Substitutions in a nanobody designed against a Gordonia acylphosphatase

Target, acylphosphatase from Gordonia sp.: MSATQQRLTAWVHGHVQGVGFRWWTRSRALELGLVGYAANQADGRVLVVAEGPRADLDQLVDWLRNGNTPGQVTLVVDDFSVARRDLQGFHER

Starting nanobody (VHH): QVQLVESGGGLVQAGGSLRLSCAASGFTLSIADAAWYRQAPGKEREWVAAITKDGDIIKYADSVKGRFTISRDNAKNTVYLQMNSLKPEDTAVYYCYVHRHGGYWGQGTQVTVSA

Predicted starting complex, target first:
Amino acid sequence: MSATQQRLTAWVHGHVQGVGFRWWTRSRALELGLVGYAANQADGRVLVVAEGPRADLDQLVDWLRNGNTPGQVTLVVDDFSVARRDLQGFHER
Amino acid sequence: QVQLVESGGGLVQAGGSLRLSCAASGFTLSIADAAWYRQAPGKEREWVAAITKDGDIIKYADSVKGRFTISRDNAKNTVYLQMNSLKPEDTAVYYCYVHRHGGYWGQGTQVTVSA
Repeated sequence: MSATQQRLTAWVHGHVQGVGFRWWTRSRALELGLVGYAANQADGRVLVVAEGPRADLDQLVDWLRNGNTPGQVTLVVDDFSVARRDLQGFHER
Repeated sequence: QVQLVESGGGLVQAGGSLRLSCAASGFTLSIADAAWYRQAPGKEREWVAAITKDGDIIKYADSVKGRFTISRDNAKNTVYLQMNSLKPEDTAVYYCYVHRHGGYWGQGTQVTVSA
């Protein structure tokens, strides 16, 4: 078995659309070597899906909550599950 | 200590052009994605343009597409914003923003476009 990989699903609430939030999420995720995507949702949230080692995913969640991001994050609801390994790179969607 | 210093702002008539510069010190821009934001009086700071560290992906806000060009010169540790066909609604303080481990803002440079 290779090193344990997990899947983060995070729902980011706040003023997070139209402010470049997905762009900077991609920047942070690539720094951490994570794969996945950040996607605008019709209800104004951003969905972040990422896969990688739990420690790196925890750093991404910390950045989503506490980073010096453009816009304003008011709440992050995160969930961890078994990696599906069906993702490549990190993209805005 | 990271510092970002914007310059090149000023007063210009509608239809004119300005070139903004964001010079970094204490920090190597070649390893960071960068962007320009702007904030008009009484409004929230809005995204204008962004460029990846490699320069391979560039995005613009719809309101500036075709008029503004973001670029970088990593040898000079500087990011630029060329602003053409300026309109009064472009009047704002323009800020440089870079990301590496965390986010860093510059002090801003005022751009005023008169009718």

The site centred on a target helix bearing W23, W24, S27, R28 and E31, flanked by W63 and the loop from G67 to P70. The nanobody met target W23 with CDR2, W24 with CDR1, CDR3 and framework Y37, and the loop mainly with CDR3. All structures and binding outcomes here were computed, and none was measured experimentally. Numbering is sequential along each chain, with no antibody scheme applied. Each variant was made from and compared with the reference, meaning the best design so far, initially the starting nanobody.

The H101V/G103Q variant was predicted to lose much of its affinity. In the reference, these CDR3 residues hydrogen-bonded through their backbones, H101 to target E31 and G103 to target N68. The variant could not be placed reliably on the target, and neither substitution could be blamed individually.

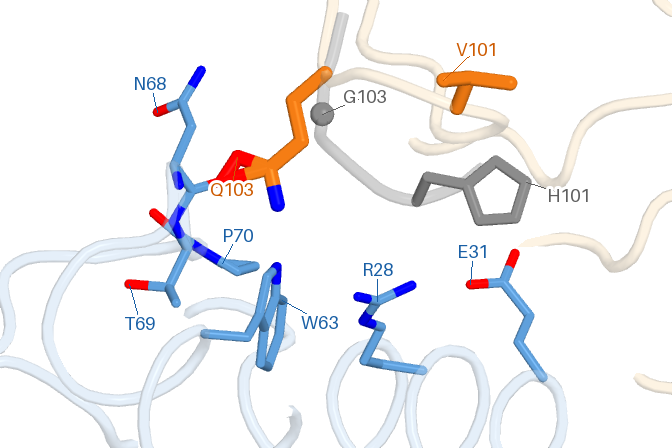
H101V/G103Q near target E31 and N68, with old side chains in gray, new ones in orange and target residues in blue. Only one of the repeated predictions is pictured each time, with dashes for its possible hydrogen bonds; the text goes by what most predictions agree on, which may be fewer bonds.

Versus the reference, D33G/T52D was probably a far weaker binder. D33 in CDR1 had touched target W24 and hydrogen-bonded to S27, while T52 in CDR2 lay against target W23. No dependable pose emerged. Removing a polar contact and placing a charge beside an indole ring could each have contributed.

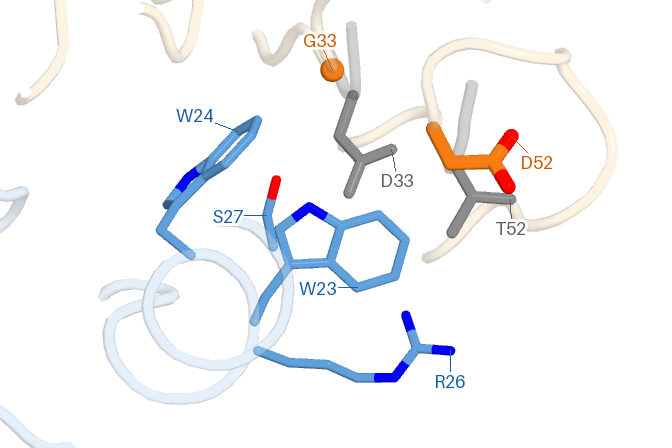
D33G/T52D with target W23, W24 and S27.

Much weaker binding was computed for Y97I/R100Q, both in CDR3. Y97 had rested on target W24 and P70 and hydrogen-bonded to the N68 backbone, whereas R100 only grazed target E31. The variant's placement was uncertain, but the richer contacts of Y97 made its loss the likelier cause.

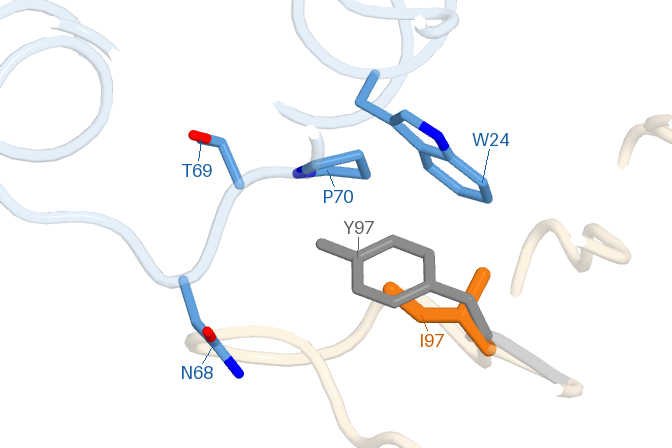
Y97I laid onto the reference pose, with target W24, N68 and P70.

Y97H alone sharply weakened predicted binding and left no well-defined complex. Histidine keeps an aromatic ring but is shorter and more polar than tyrosine, so it probably could not span target W24 and the N68–P70 stretch in the same way.

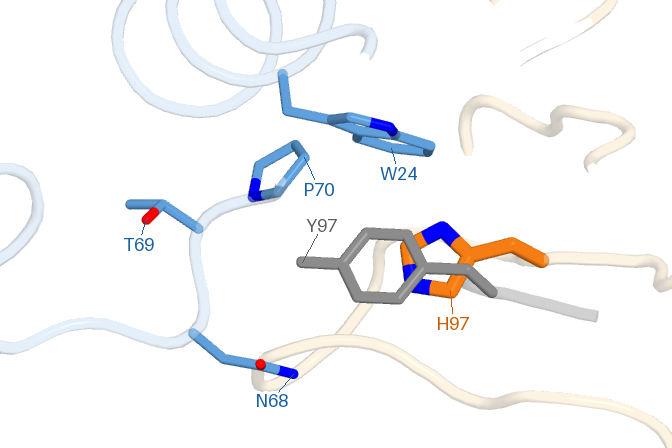
Y97H with target W24, N68 and P70.

The D33R variant was expected to lose considerable affinity, and its binding mode was unresolved. A long cation replaced the short acid that had bonded to target S27. Crowding, or repulsion from nearby target R26 and R28, was a possible explanation.

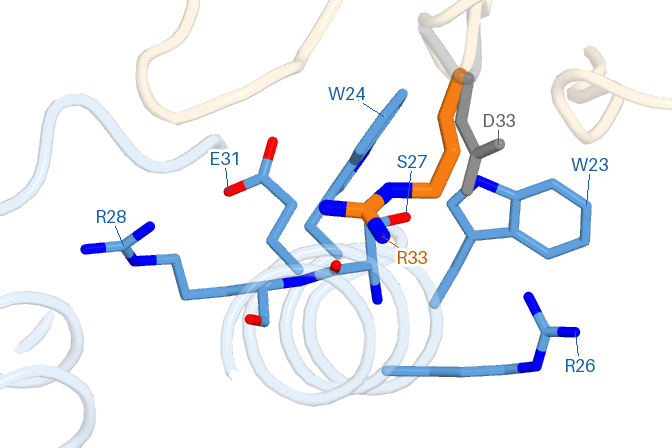
D33R laid onto the reference pose, with target R26, S27 and R28.

Compared with the reference, H99Q was probably the stronger binder. H99 in CDR3 had sat among target W24, S27, R28 and W63 and hydrogen-bonded to E31. Glutamine kept the packing on W24, R28 and W63 and bonded to both S27 and E31, suggesting that a flexible amide suited this partly aromatic, partly polar pocket. H99Q was carried forward.

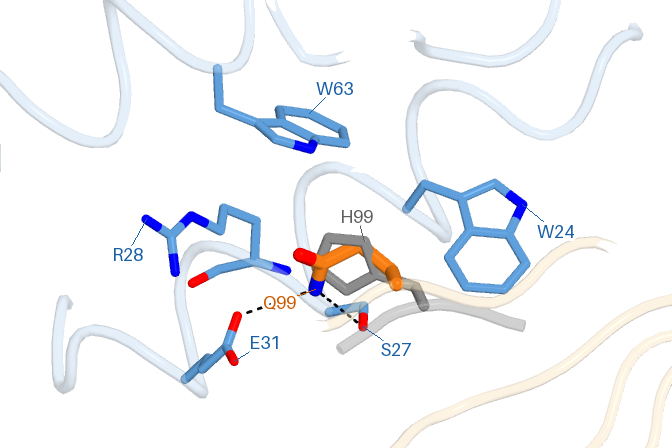
H99Q with target W24, S27, R28, E31 and W63.

The computed result for G103L was weaker binding. Leucine gained packing on target W24, W63, N68 and T69, but the backbone hydrogen bonds from G103 to target G67 and N68 disappeared. Binder Q99 also lost its bonds to target S27 and E31, and framework W105 left target P70. The extra bulk apparently displaced CDR3.

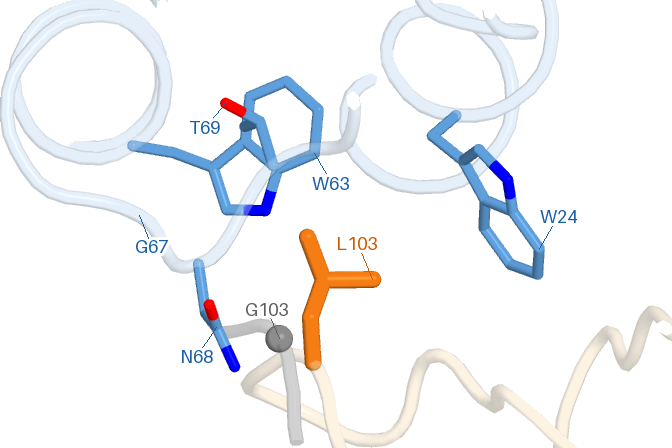
G103L with target W24, W63, N68 and T69.

T28L/Q99T greatly weakened modelled binding. Position 28 in CDR1 made no lasting target contact with either residue. T99 touched target W24 and hydrogen-bonded to W63 but no longer engaged S27, R28 or E31, and binder H101 lost its bond to E31. The shorter side chain at 99 was the more plausible cause, although it was not tested alone.

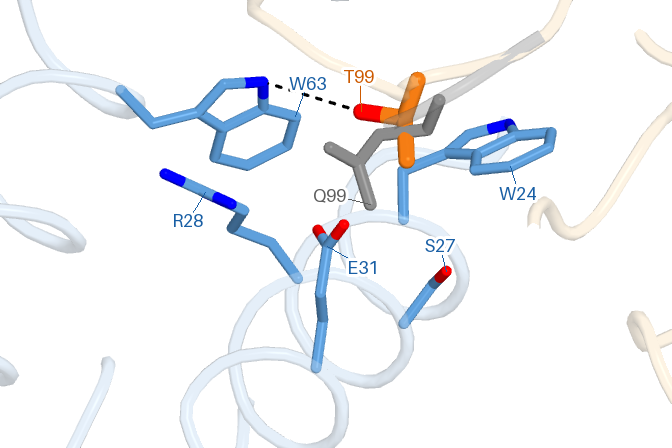
Q99T with target W24, S27, E31 and W63.

The Y104A variant was predicted to lose affinity. Tyrosine and alanine alike only brushed target N68, yet binder Q99 lost its hydrogen bonds to target S27 and E31, and H101 its bond to E31. New bonds to the target backbone at W24 and N68 evidently did not compensate. Y104 may have helped shape CDR3.

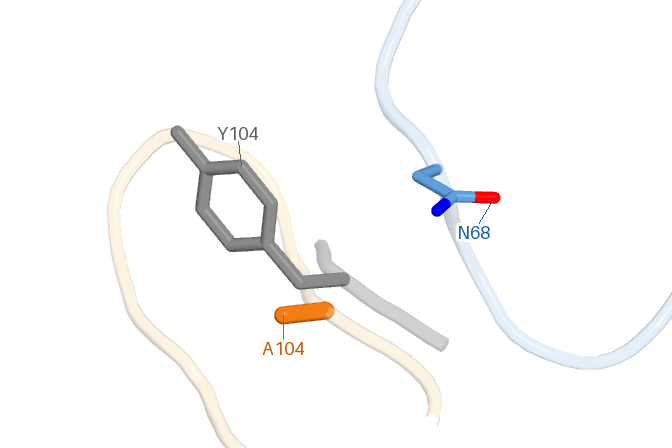
Y104A with target N68.

Against the reference, D33V/H101R was probably a much weaker binder, and no convincing pose was found. Valine could not reproduce the hydrogen bond from D33 to target S27. Arginine at 101, although opposite in charge to target E31, also lay near target R28. Their separate effects were unknown.

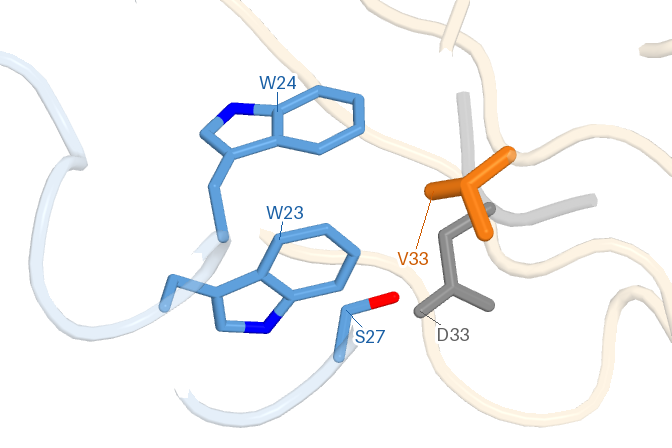
D33V with target W23, W24 and S27.

Tighter binding was computed for A50G. A50 in CDR2 had pressed on target W23, which glycine scarcely reached, but framework W47 now packed on target G20 and W23. Removing the methyl group seemingly let a much larger ring settle against the target, even though binder K59 came close to the like-charged target R22. A50G joined H99Q in the reference.

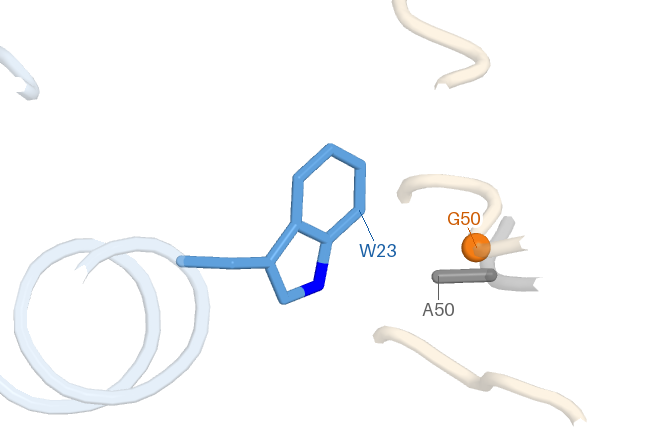
A50G with target W23.

D33R/G102K strongly reduced predicted binding. R33 packed on target W24 and R28, hydrogen-bonded to S27 and formed a salt bridge with E31, while K102 in CDR3 found no stable partner. Binder Q99, however, lost its bond to target S27 and its packing on R28 and W63. Arginine may have competed with Q99 for the same surface.

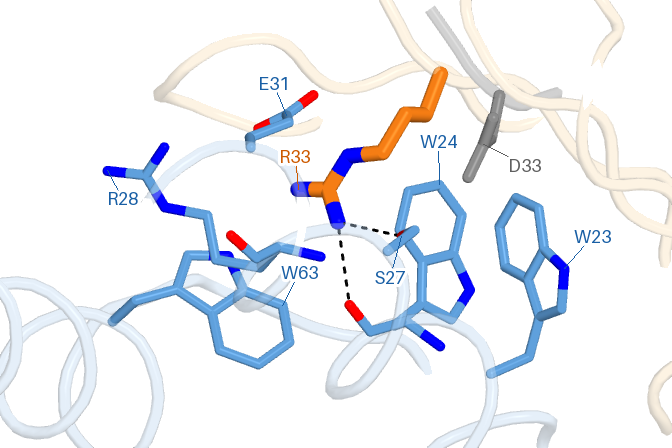
D33R with target W24, S27, R28 and E31.

The G102R/G103L variant was expected to gain affinity. G102 had made only glancing contact, whereas R102 lay on target G67 and hydrogen-bonded to N68. L103 packed on target W24, N68 and T69, this time retaining the backbone bonds to G67 and N68. Binder Y37 gained packing on target W24, while Y97 released N68 and P70. Arginine may have held the loop so that leucine fitted, but G102R was not tested alone, and A50G had been added since G103L was first tried. Both substitutions were carried forward.

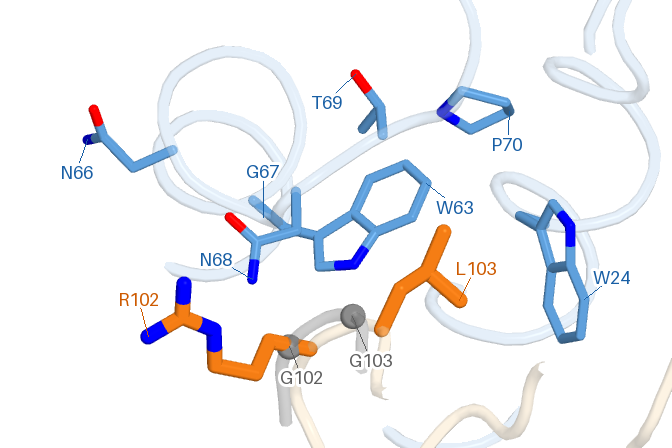
G102R/G103L with target W24, G67, N68 and T69.

Relative to this reference, G50N was probably the weaker binder. Asparagine restored direct packing on target W23, but binder W47 lost target G20, and Y37 its packing on target W24 and P70. A side chain here appeared to hold the framework away from the target.

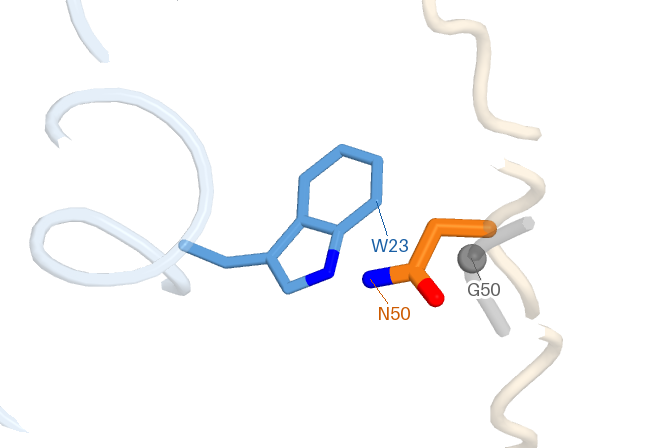
G50N with target W23.

The prediction for G50I was also weaker binding. Isoleucine contacted target W23, while binder W47 lost both G20 and W23, and Y37 no longer packed on W24. Since polar and nonpolar residues behaved similarly, the constraint at 50 was probably space.

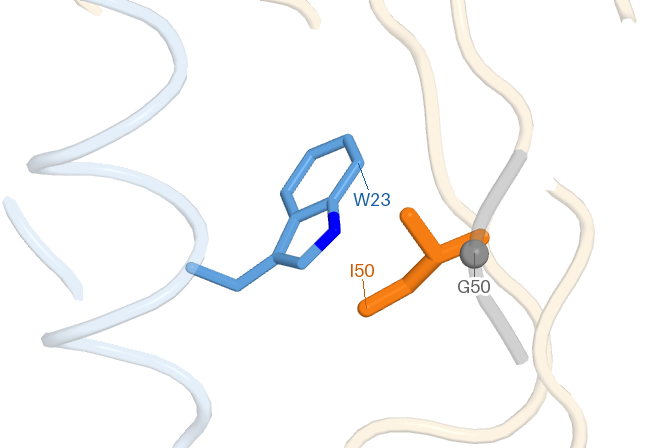
G50I with target W23.

Q99V weakened computed binding severely. In the reference, glutamine packed on target W24, S27, R28 and W63 and now hydrogen-bonded to W63 and the W24 backbone. Valine kept only the packing on W24, and binder H101 and R102 lost contacts too. As with threonine, a short, branched side chain seemed unable to fill the pocket.

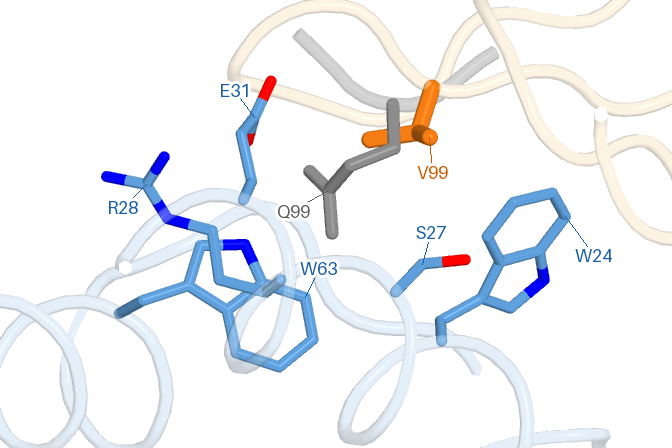
Q99V with target W24, S27, R28 and W63.

The A35V variant was predicted to suffer a large loss of affinity. A35 in CDR1 lay against target W24, and valine touched W23 as well. However, packing was lost between binder Y37 and target W24, Q99 and S27, and H101 and R28. The added bulk probably wedged the surfaces apart.

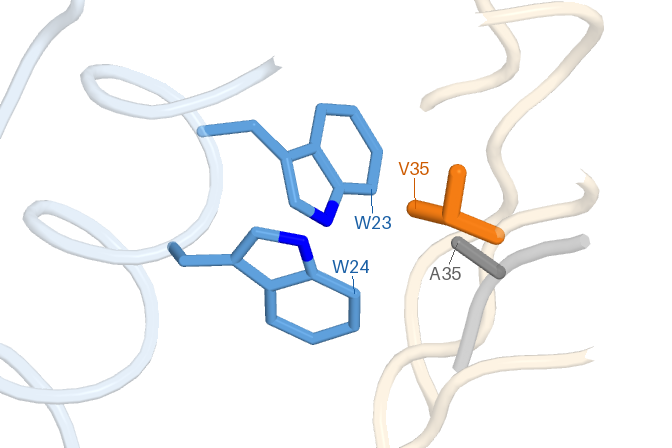
A35V with target W23 and W24.

Versus the reference, K59Y/L103I was probably a far weaker binder, with no trustworthy placement on the target. K59 in CDR2 had packed on target W23 and formed a salt bridge with E92, which tyrosine cannot make. Isoleucine branches nearer the backbone than leucine and might have disturbed the bonds to target G67 and N68. Either change could have been responsible.

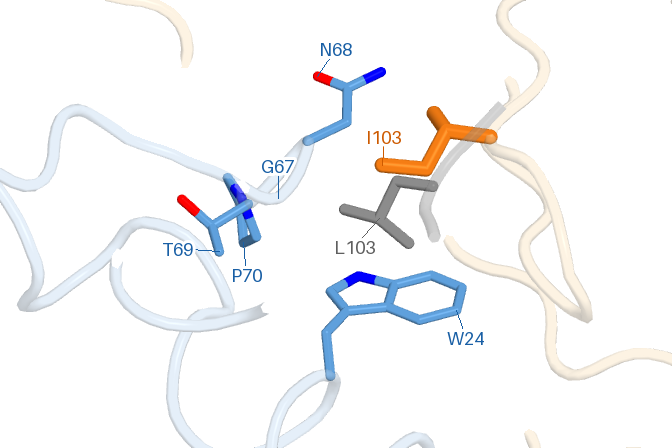
L103I with target W24, G67, N68 and T69.

Much weaker binding was computed for A34I in CDR1. Both residues had minimal contact with target W23 and W24, so direct interactions did not explain the result. Binder D33 lost its packing on target S27, and Y37 on W24 and P70, suggesting that the larger side chain shifted its neighbours.

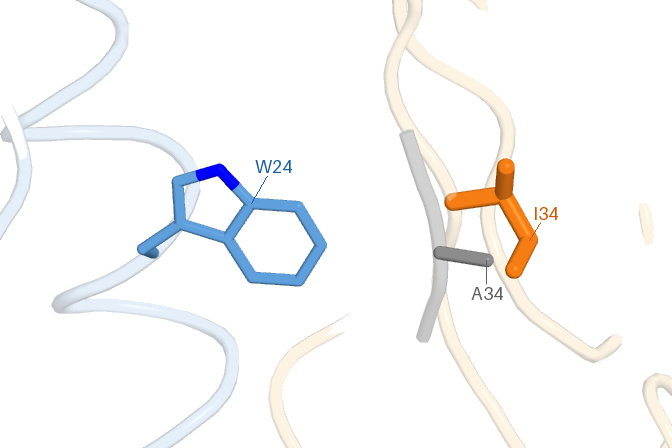
A34I with target W24.

The best design overall was A50G/H99Q/G102R/G103L, which had a confidently modelled interface and was predicted to bind far better than the starting nanobody.

Final sequence: QVQLVESGGGLVQAGGSLRLSCAASGFTLSIADAAWYRQAPGKEREWVAGITKDGDIIKYADSVKGRFTISRDNAKNTVYLQMNSLKPEDTAVYYCYVQRHRLYWGQGTQVTVSA

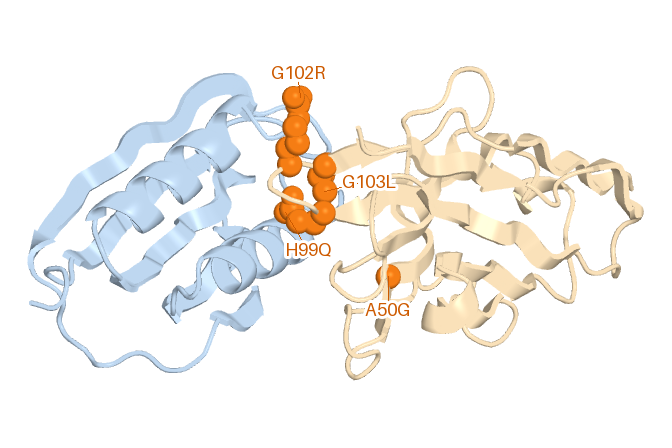
The final complex, with the target in pale blue, the nanobody in pale orange and side chains differing from the start as orange spheres.

The predictions favored a binder that closely enclosed target W23 and W24. Binder W47, T52, I57 and K59 covered W23, while A35, Y37, Y97, Q99 and L103 surrounded W24. This arrangement called for glycine at 50, alanine at 34 and 35, and tyrosine at 97. Position 99 did best with glutamine, long and polar enough to reach between the target helix and W63. Aspartate at 33 bonded to target S27, and the design retained polar contacts from K59 to target E92, E44 to H15 and the H101 backbone to E31. At the target G67–T69 loop, the models preferred arginine at 102 together with leucine at 103, with the backbone hydrogen bonds intact and tyrosine kept at 104.

The predictions disfavored added bulk at 34, 35 and 50, short branched residues at 99, arginine at 33, and smaller residues at 97 or 104. New contacts made by a substituted side chain generally did not improve predicted binding when they came at the expense of its neighbours' contacts.